# Shaping a nanobody against a DUF1292 protein

A phenylalanine stands out on one helix of the target, a DUF1292 domain-containing protein from Clostridiaceae. Beside it, a hydrophobic patch runs between helix and strands, bordered by loops that carry glutamates. A nanobody (VHH) modelled against this site was mutated step by step, and each mutant was compared with the best design so far, called the reference. All structures and effects on binding were computational predictions, not measurements.

Target sequence: METNRLISVINQKGEKVDLEFIDSIKVDGNEYVIAGPKDSNEAYAYKSMIKNGETVYLSIGEGEEFRKVLQKYNQH

Starting nanobody: QLQLVESGGGLVQAGGSLRLSCTASGSTYLMGWFRQGPGKEREFVAYIDWSGSSIYYADSVKGRFTISRDNAKNTLYLQMNSLKSEDTAVYYCAANKRRYSLHFVWGKGTRVTVSS

Numbering is sequential along each chain and follows no antibody scheme. At the start, Leu102 in the binder's CDR3 loop lay against that phenylalanine, target Phe66, while binder Phe44, Tyr47 and Trp106 rested along the same helix.

## 1. S101V

The CDR3 mutation S101V was predicted to destabilize the complex and was dropped. Binder Ser101 had hydrogen-bonded to target Glu42 and leaned on target Tyr44. Valine touched both but had no hydroxyl to offer, and a new salt bridge from binder Arg98 to Glu42 did not compensate. A branched, nonpolar side chain probably suited this polar rim poorly.

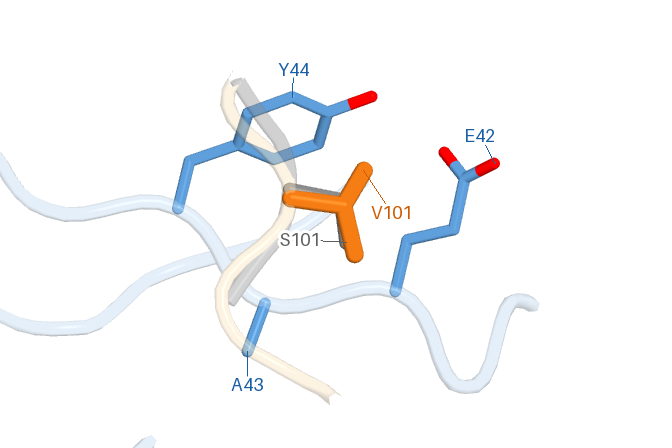
S101V, with the old side chain in gray, the new one in orange, and target Glu42, Ala43 and Tyr44 in blue. Each close-up shows one of several predicted models, with close polar atoms joined by dashes; a bond that most other predictions lack is treated as absent in the text.

## 2. R98T/L102F

Predicted binding was weaker with R98T/L102F, so the reference stood. Binder Thr98 added a hydrogen bond to target Glu42. Binder Phe102 kept leucine's backbone pairing with target Ala43 and most of its hydrophobic neighbours, but lost target Tyr44. The rigid ring may have fitted the pocket less well, although neither mutation was tested alone.

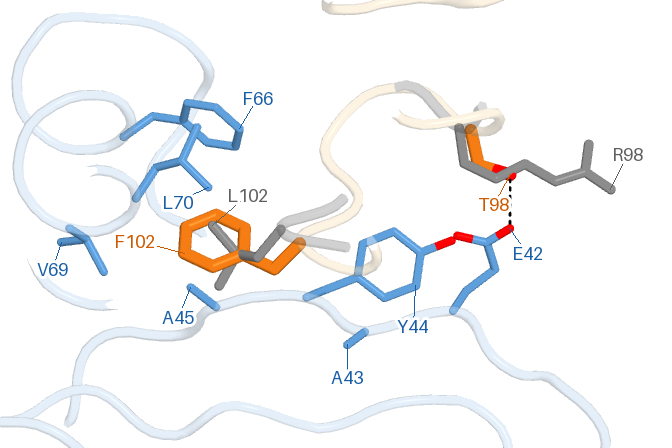
R98T/L102F beside target Glu42, Ala43, Tyr44, Phe66 and Leu70.

## 3. Y47K/Y56W/R99Y/Y100V

The mutant Y47K/Y56W/R99Y/Y100V was predicted to bind far more weakly and was discarded. It could not be placed reliably on the target, so its contacts were unknown. In the reference, binder Tyr47 lay against target Arg67 and Leu70, and binder Tyr56 hydrogen-bonded to that arginine. Binder Arg99 formed a salt bridge with target Glu62, which binder Tyr100 also touched. Disturbing any of these could have contributed.

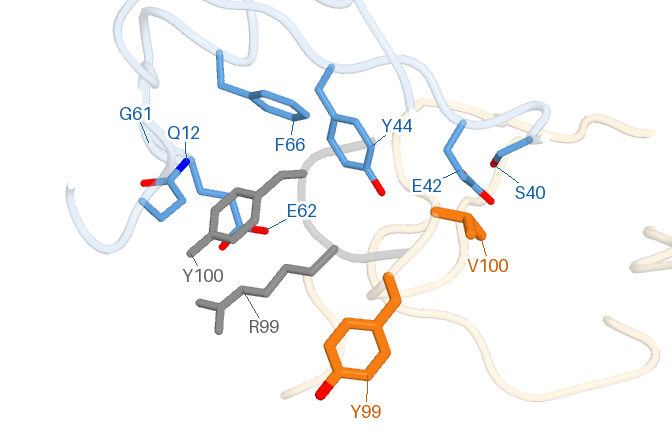
R99Y and Y100V laid onto the earlier design's pose, near target Gln12, Tyr44 and Glu62.

## 4. L30V/Y100L/S101I/L102V

Together, L30V/Y100L/S101I/L102V were predicted to be harmful, and none was kept. Binder Val30 and Leu100 retained their predecessors' partners, while Ile101 gave up the hydrogen bond to target Glu42. Binder Val102 held the backbone pairing but no longer reached target Ile34, Ala45 or Val69. An underfilled pocket and a lost polar contact were both plausible causes.

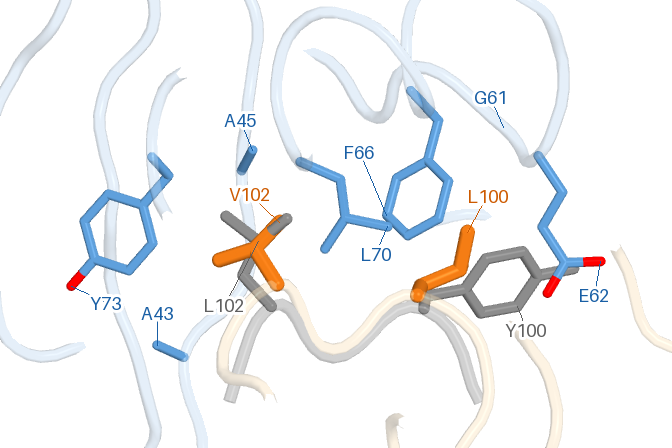
Y100L and L102V among target Ala43, Ala45, Glu62, Phe66 and Tyr73.

## 5. L30A/S54I/Y100G/H103R

The combination L30A/S54I/Y100G/H103R was predicted to stabilize the complex and became the reference. Binder His103 had simply rested against target Asn41, whereas the longer arginine hydrogen-bonded to its side chain and backbone and touched target Ala43. In the binder's CDR2, Ile54 reached target Glu62, where serine had made no lasting contact.

The other mutations removed bulk. Ala30 in CDR1 let go of target Phe66, and binder Gly100 only grazed the surface that tyrosine had covered. The added hydrogen bonds may have outweighed these losses, but no single mutation could be credited.

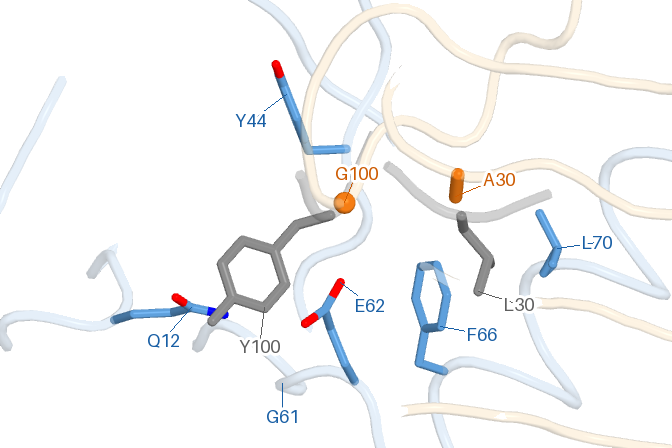
L30A and Y100G facing target Gln12, Tyr44, Glu62 and Phe66.

## 6. F104L

With F104L, late in CDR3, the nanobody was predicted to bind more tightly, and the mutation was carried forward. Phenylalanine had contacted target Leu70, and leucine touched target Asn74 as well. Elsewhere, binder Tyr47 regained target Arg67 and binder Tyr56 hydrogen-bonded to the backbone of target Glu64, while some peripheral contacts disappeared. The smaller hydrophobic side chain may have let the binder settle better along the helix.

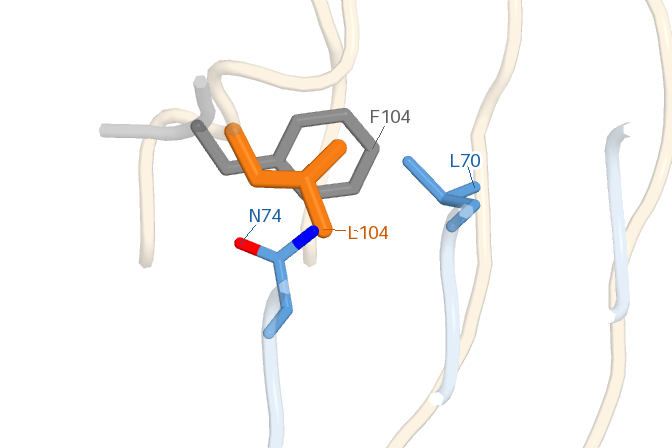
F104L next to target Leu70 and Asn74.

## 7. Y47F/K97E/R98A/L104H

Predicted binding became much weaker with Y47F/K97E/R98A/L104H, which was set aside. Binder Phe47 preserved the ring's packing but lost tyrosine's hydrogen bond to the backbone of target Glu62. Binder Glu97 put a negative charge near target Glu42, just as R98A removed a positive one. Binder His104 kept leucine's partners with a more polar side chain. Charge repulsion was a likely contributor, though it was not isolated.

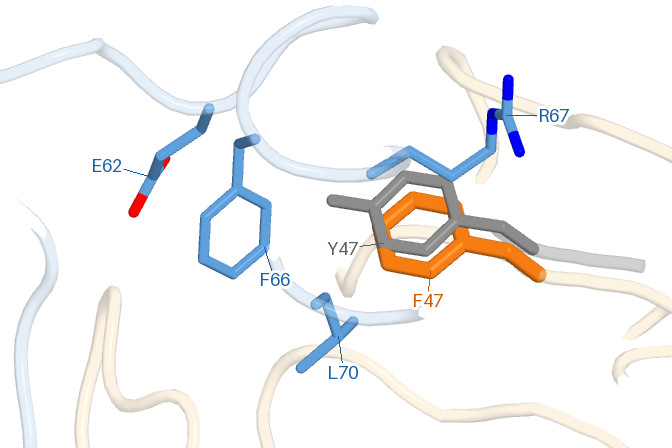
Y47F with target Glu62, Phe66, Arg67 and Leu70.

## 8. S101E

S101E was predicted to be harmless but no improvement, and serine stayed. Glutamate lost the hydrogen bond to target Glu42 while remaining against target Tyr44. Meanwhile, binder Arg98 formed a salt bridge with Glu42, and binder Leu102 picked up Tyr44. The position apparently tolerated a flexible polar residue, even an acidic one.

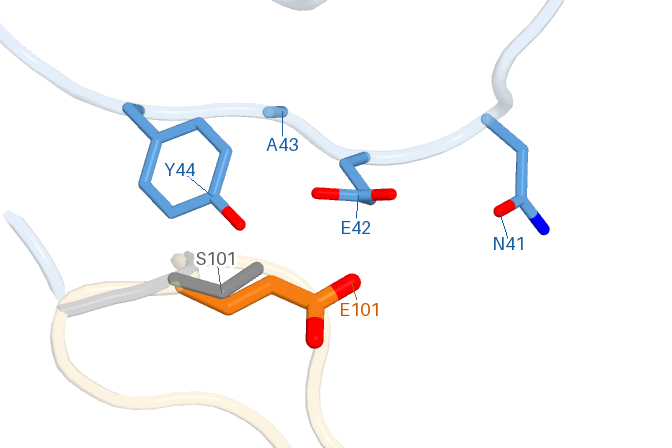
S101E near target Asn41, Glu42, Ala43 and Tyr44.

## 9. R98Y

The CDR3 mutation R98Y left predicted binding about the same and was not adopted. Tyrosine lay against target Glu42 as arginine had, although binder Ser101 lost its packing there. Arg98 made no salt bridge in this reference, which may explain why its charge was dispensable.

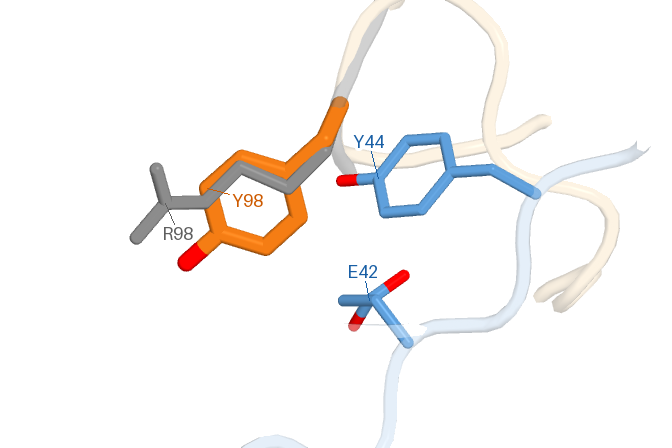
R98Y alongside target Glu42 and Tyr44.

## 10. Y47R

In the framework, Y47R was predicted to destabilize the complex severely, and tyrosine was retained. No dependable binding mode emerged for the mutant. The ring had covered target Phe66, Arg67 and Leu70, with a hydrogen bond to the target backbone at Glu62. Arginine presumably gave up that packing and brought a positive charge close to Arg67.

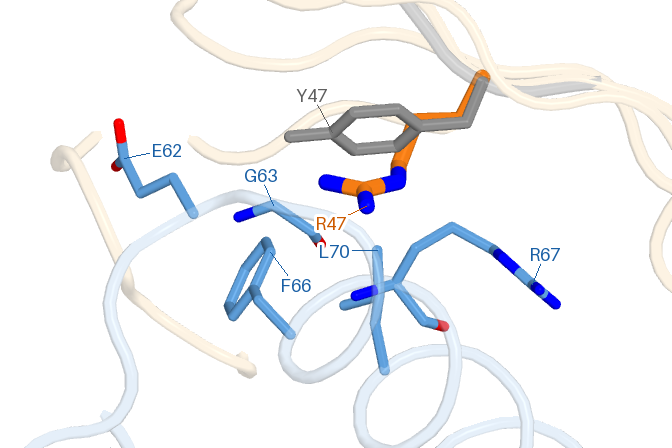
Y47R superimposed on the earlier design's pose, with target Glu62, Phe66, Arg67 and Leu70.

## 11. L102T

The L102T mutant was predicted to bind more weakly and was rejected. Threonine kept the backbone pairing with target Ala43 and added a side-chain hydrogen bond to that residue's backbone. However, it lost leucine's contacts with target Ile34, Phe66, Val69 and Leu70. Filling the hydrophobic pocket seemed to be worth more than an extra polar bond at its edge.

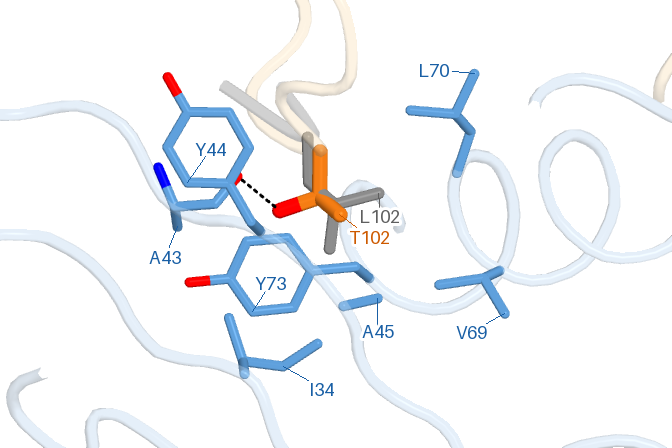
L102T amid target Ile34, Ala43, Val69, Leu70 and Tyr73.

## 12. I54V

I54V was predicted to be neutral, leaving the reference unchanged. Binder Ile54 only brushed target Glu62 and Gly63, and the shorter valine made no persistent contact. This CDR2 position probably had little to lose.

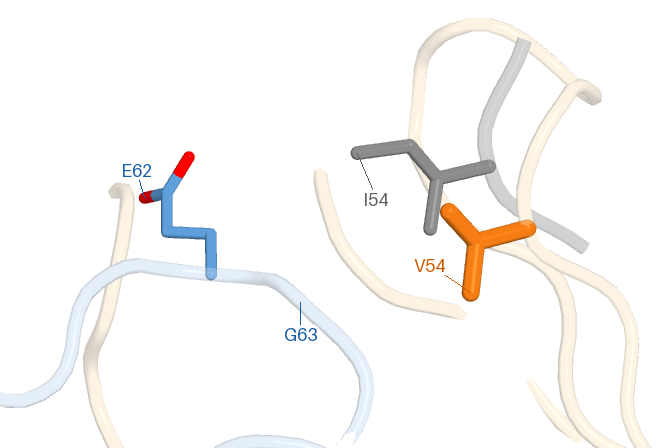
I54V opposite target Glu62 and Gly63.

## 13. N96E/L104I

The pair N96E/L104I was predicted to be very harmful and went no further. Binder Glu96, like asparagine before it, scarcely met target Phe66. Binder Ile104 kept target Asn74 but lost target Leu70, perhaps because isoleucine branches closer to the backbone than leucine. A new charge near the hydrophobic patch may also have been costly, but the small contact changes did not fully explain so large an effect.

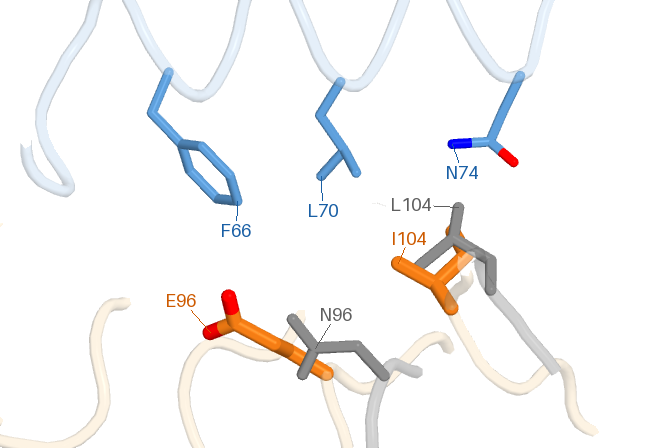
N96E/L104I with target Phe66, Leu70 and Asn74.

## 14. I54V/G100Y

Predicted binding was essentially unchanged by I54V/G100Y, so the reference remained. Binder Val54 stayed at the fringe of the site. The restored Tyr100 again covered target Gln12, Tyr44, Gly61 and Glu62, replacing glycine's backbone hydrogen bond to Glu62. The two arrangements seemed roughly equivalent, a reminder that broader contact need not improve a design.

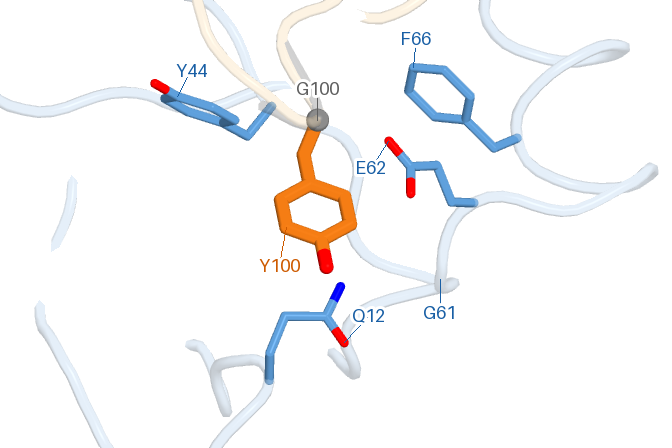
G100Y beside target Gln12, Tyr44, Gly61 and Glu62.

## 15. S51D/S101N

Predicted binding was stronger with S51D/S101N, which became the reference. Binder position 51, in CDR2, had no stable target contact before or after. Binder Asn101 still lay against target Glu42 and Tyr44, but exchanged serine's hydrogen bond to Glu42 for one to the backbone of target Ala43. Binder Arg98 gained a salt bridge with Glu42, while a few contacts along the target helix were lost. The amide may have anchored CDR3 better, although an indirect contribution from Asp51 could not be excluded.

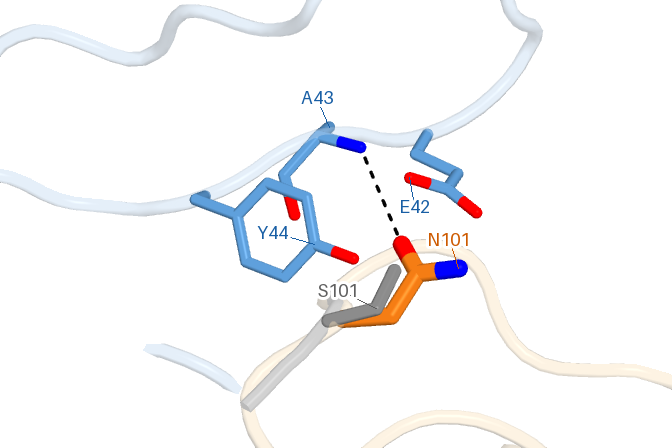
S101N against target Glu42, Ala43 and Tyr44.

## 16. R103W

With R103W, the nanobody was predicted to bind much more weakly, and arginine was kept. Binder Arg103 had hydrogen-bonded to target Tyr73 and the backbone of target Asn41, while lying against Asn41 and target Ala43. The mutant's placement was too uncertain to interpret. A bulky indole probably could not span loop and helix as the flexible arginine had.

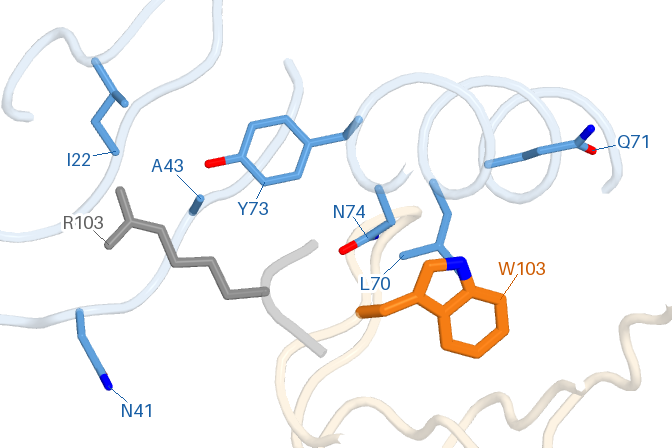
R103W overlaid on the earlier design's pose, near target Asn41, Ala43 and Tyr73.

## 17. Y47L

Y47L was predicted to destabilize the complex and was not carried forward. Leucine touched target Arg67 and Leu70 just as tyrosine had, and the shifts elsewhere were mostly gains, so the contacts offered no clear explanation. A flat aromatic ring may simply have matched this face of the helix better.

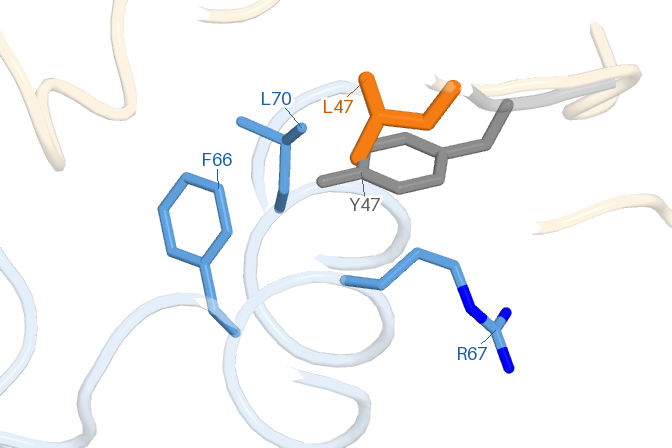
Y47L facing target Phe66, Arg67 and Leu70.

## 18. N96G/G100Y/N101I/L104N

For N96G/G100Y/N101I/L104N, predicted binding was far weaker, and the reference stood. The nanobody adopted a different pose, with its Tyr100 now on target Phe66 and Leu70. Binder Ile101 met target Tyr73 and lacked asparagine's bond to target Ala43. Binder Gly96 and Asn104 had no lasting partners, so leucine's hold on the helix was gone. Removing several supports at once probably undid the original arrangement of CDR3.

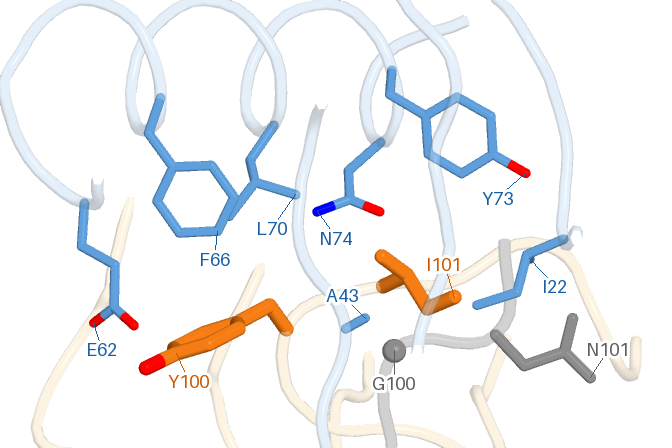
G100Y and N101I, with the old binder laid onto the new pose, near target Phe66, Leu70, Tyr73 and Asn74.

## What this target wants from a binder

The best design was mutant 15, which carried L30A/S51D/S54I/Y100G/S101N/H103R/F104L relative to the start. It was predicted to bind far more tightly than the starting nanobody, and its interface was modelled with confidence.

Final nanobody: QLQLVESGGGLVQAGGSLRLSCTASGSTYAMGWFRQGPGKEREFVAYIDWDGSIIYYADSVKGRFTISRDNAKNTLYLQMNSLKSEDTAVYYCAANKRRGNLRLVWGKGTRVTVSS

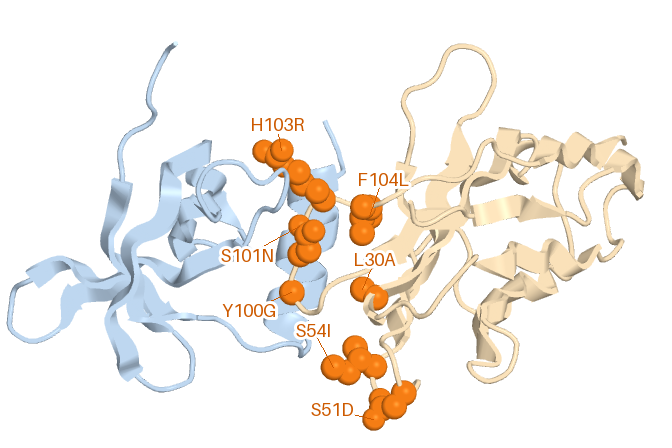
The final complex, with the target in pale blue, the binder in pale orange and side chains that differ from the start as orange spheres.

The predictions favored leucine at binder position 102, filling the pocket lined by target Ile34, Ala45, Phe66, Val69, Leu70 and Tyr73 while pairing its backbone with target Ala43. On either side they favored hydrogen bonders: a polar residue such as asparagine at 101, and arginine at 103 to link target Asn41 and Tyr73. Against the target helix, leucine did best at binder position 104 and tyrosine at 47. Binder Arg98 and Arg99 complemented target Glu42 and Glu62, although binder positions 98, 54 and 100 each accepted a substitute.

Single mutations argued against valine at binder position 101, threonine at 102, tryptophan at 103, and arginine or leucine at 47. Less certainly, because the mutations came in groups, the predictions also disfavored acidic residues at 96 and 97, valine or phenylalanine at 102, and isoleucine or polar residues at 104.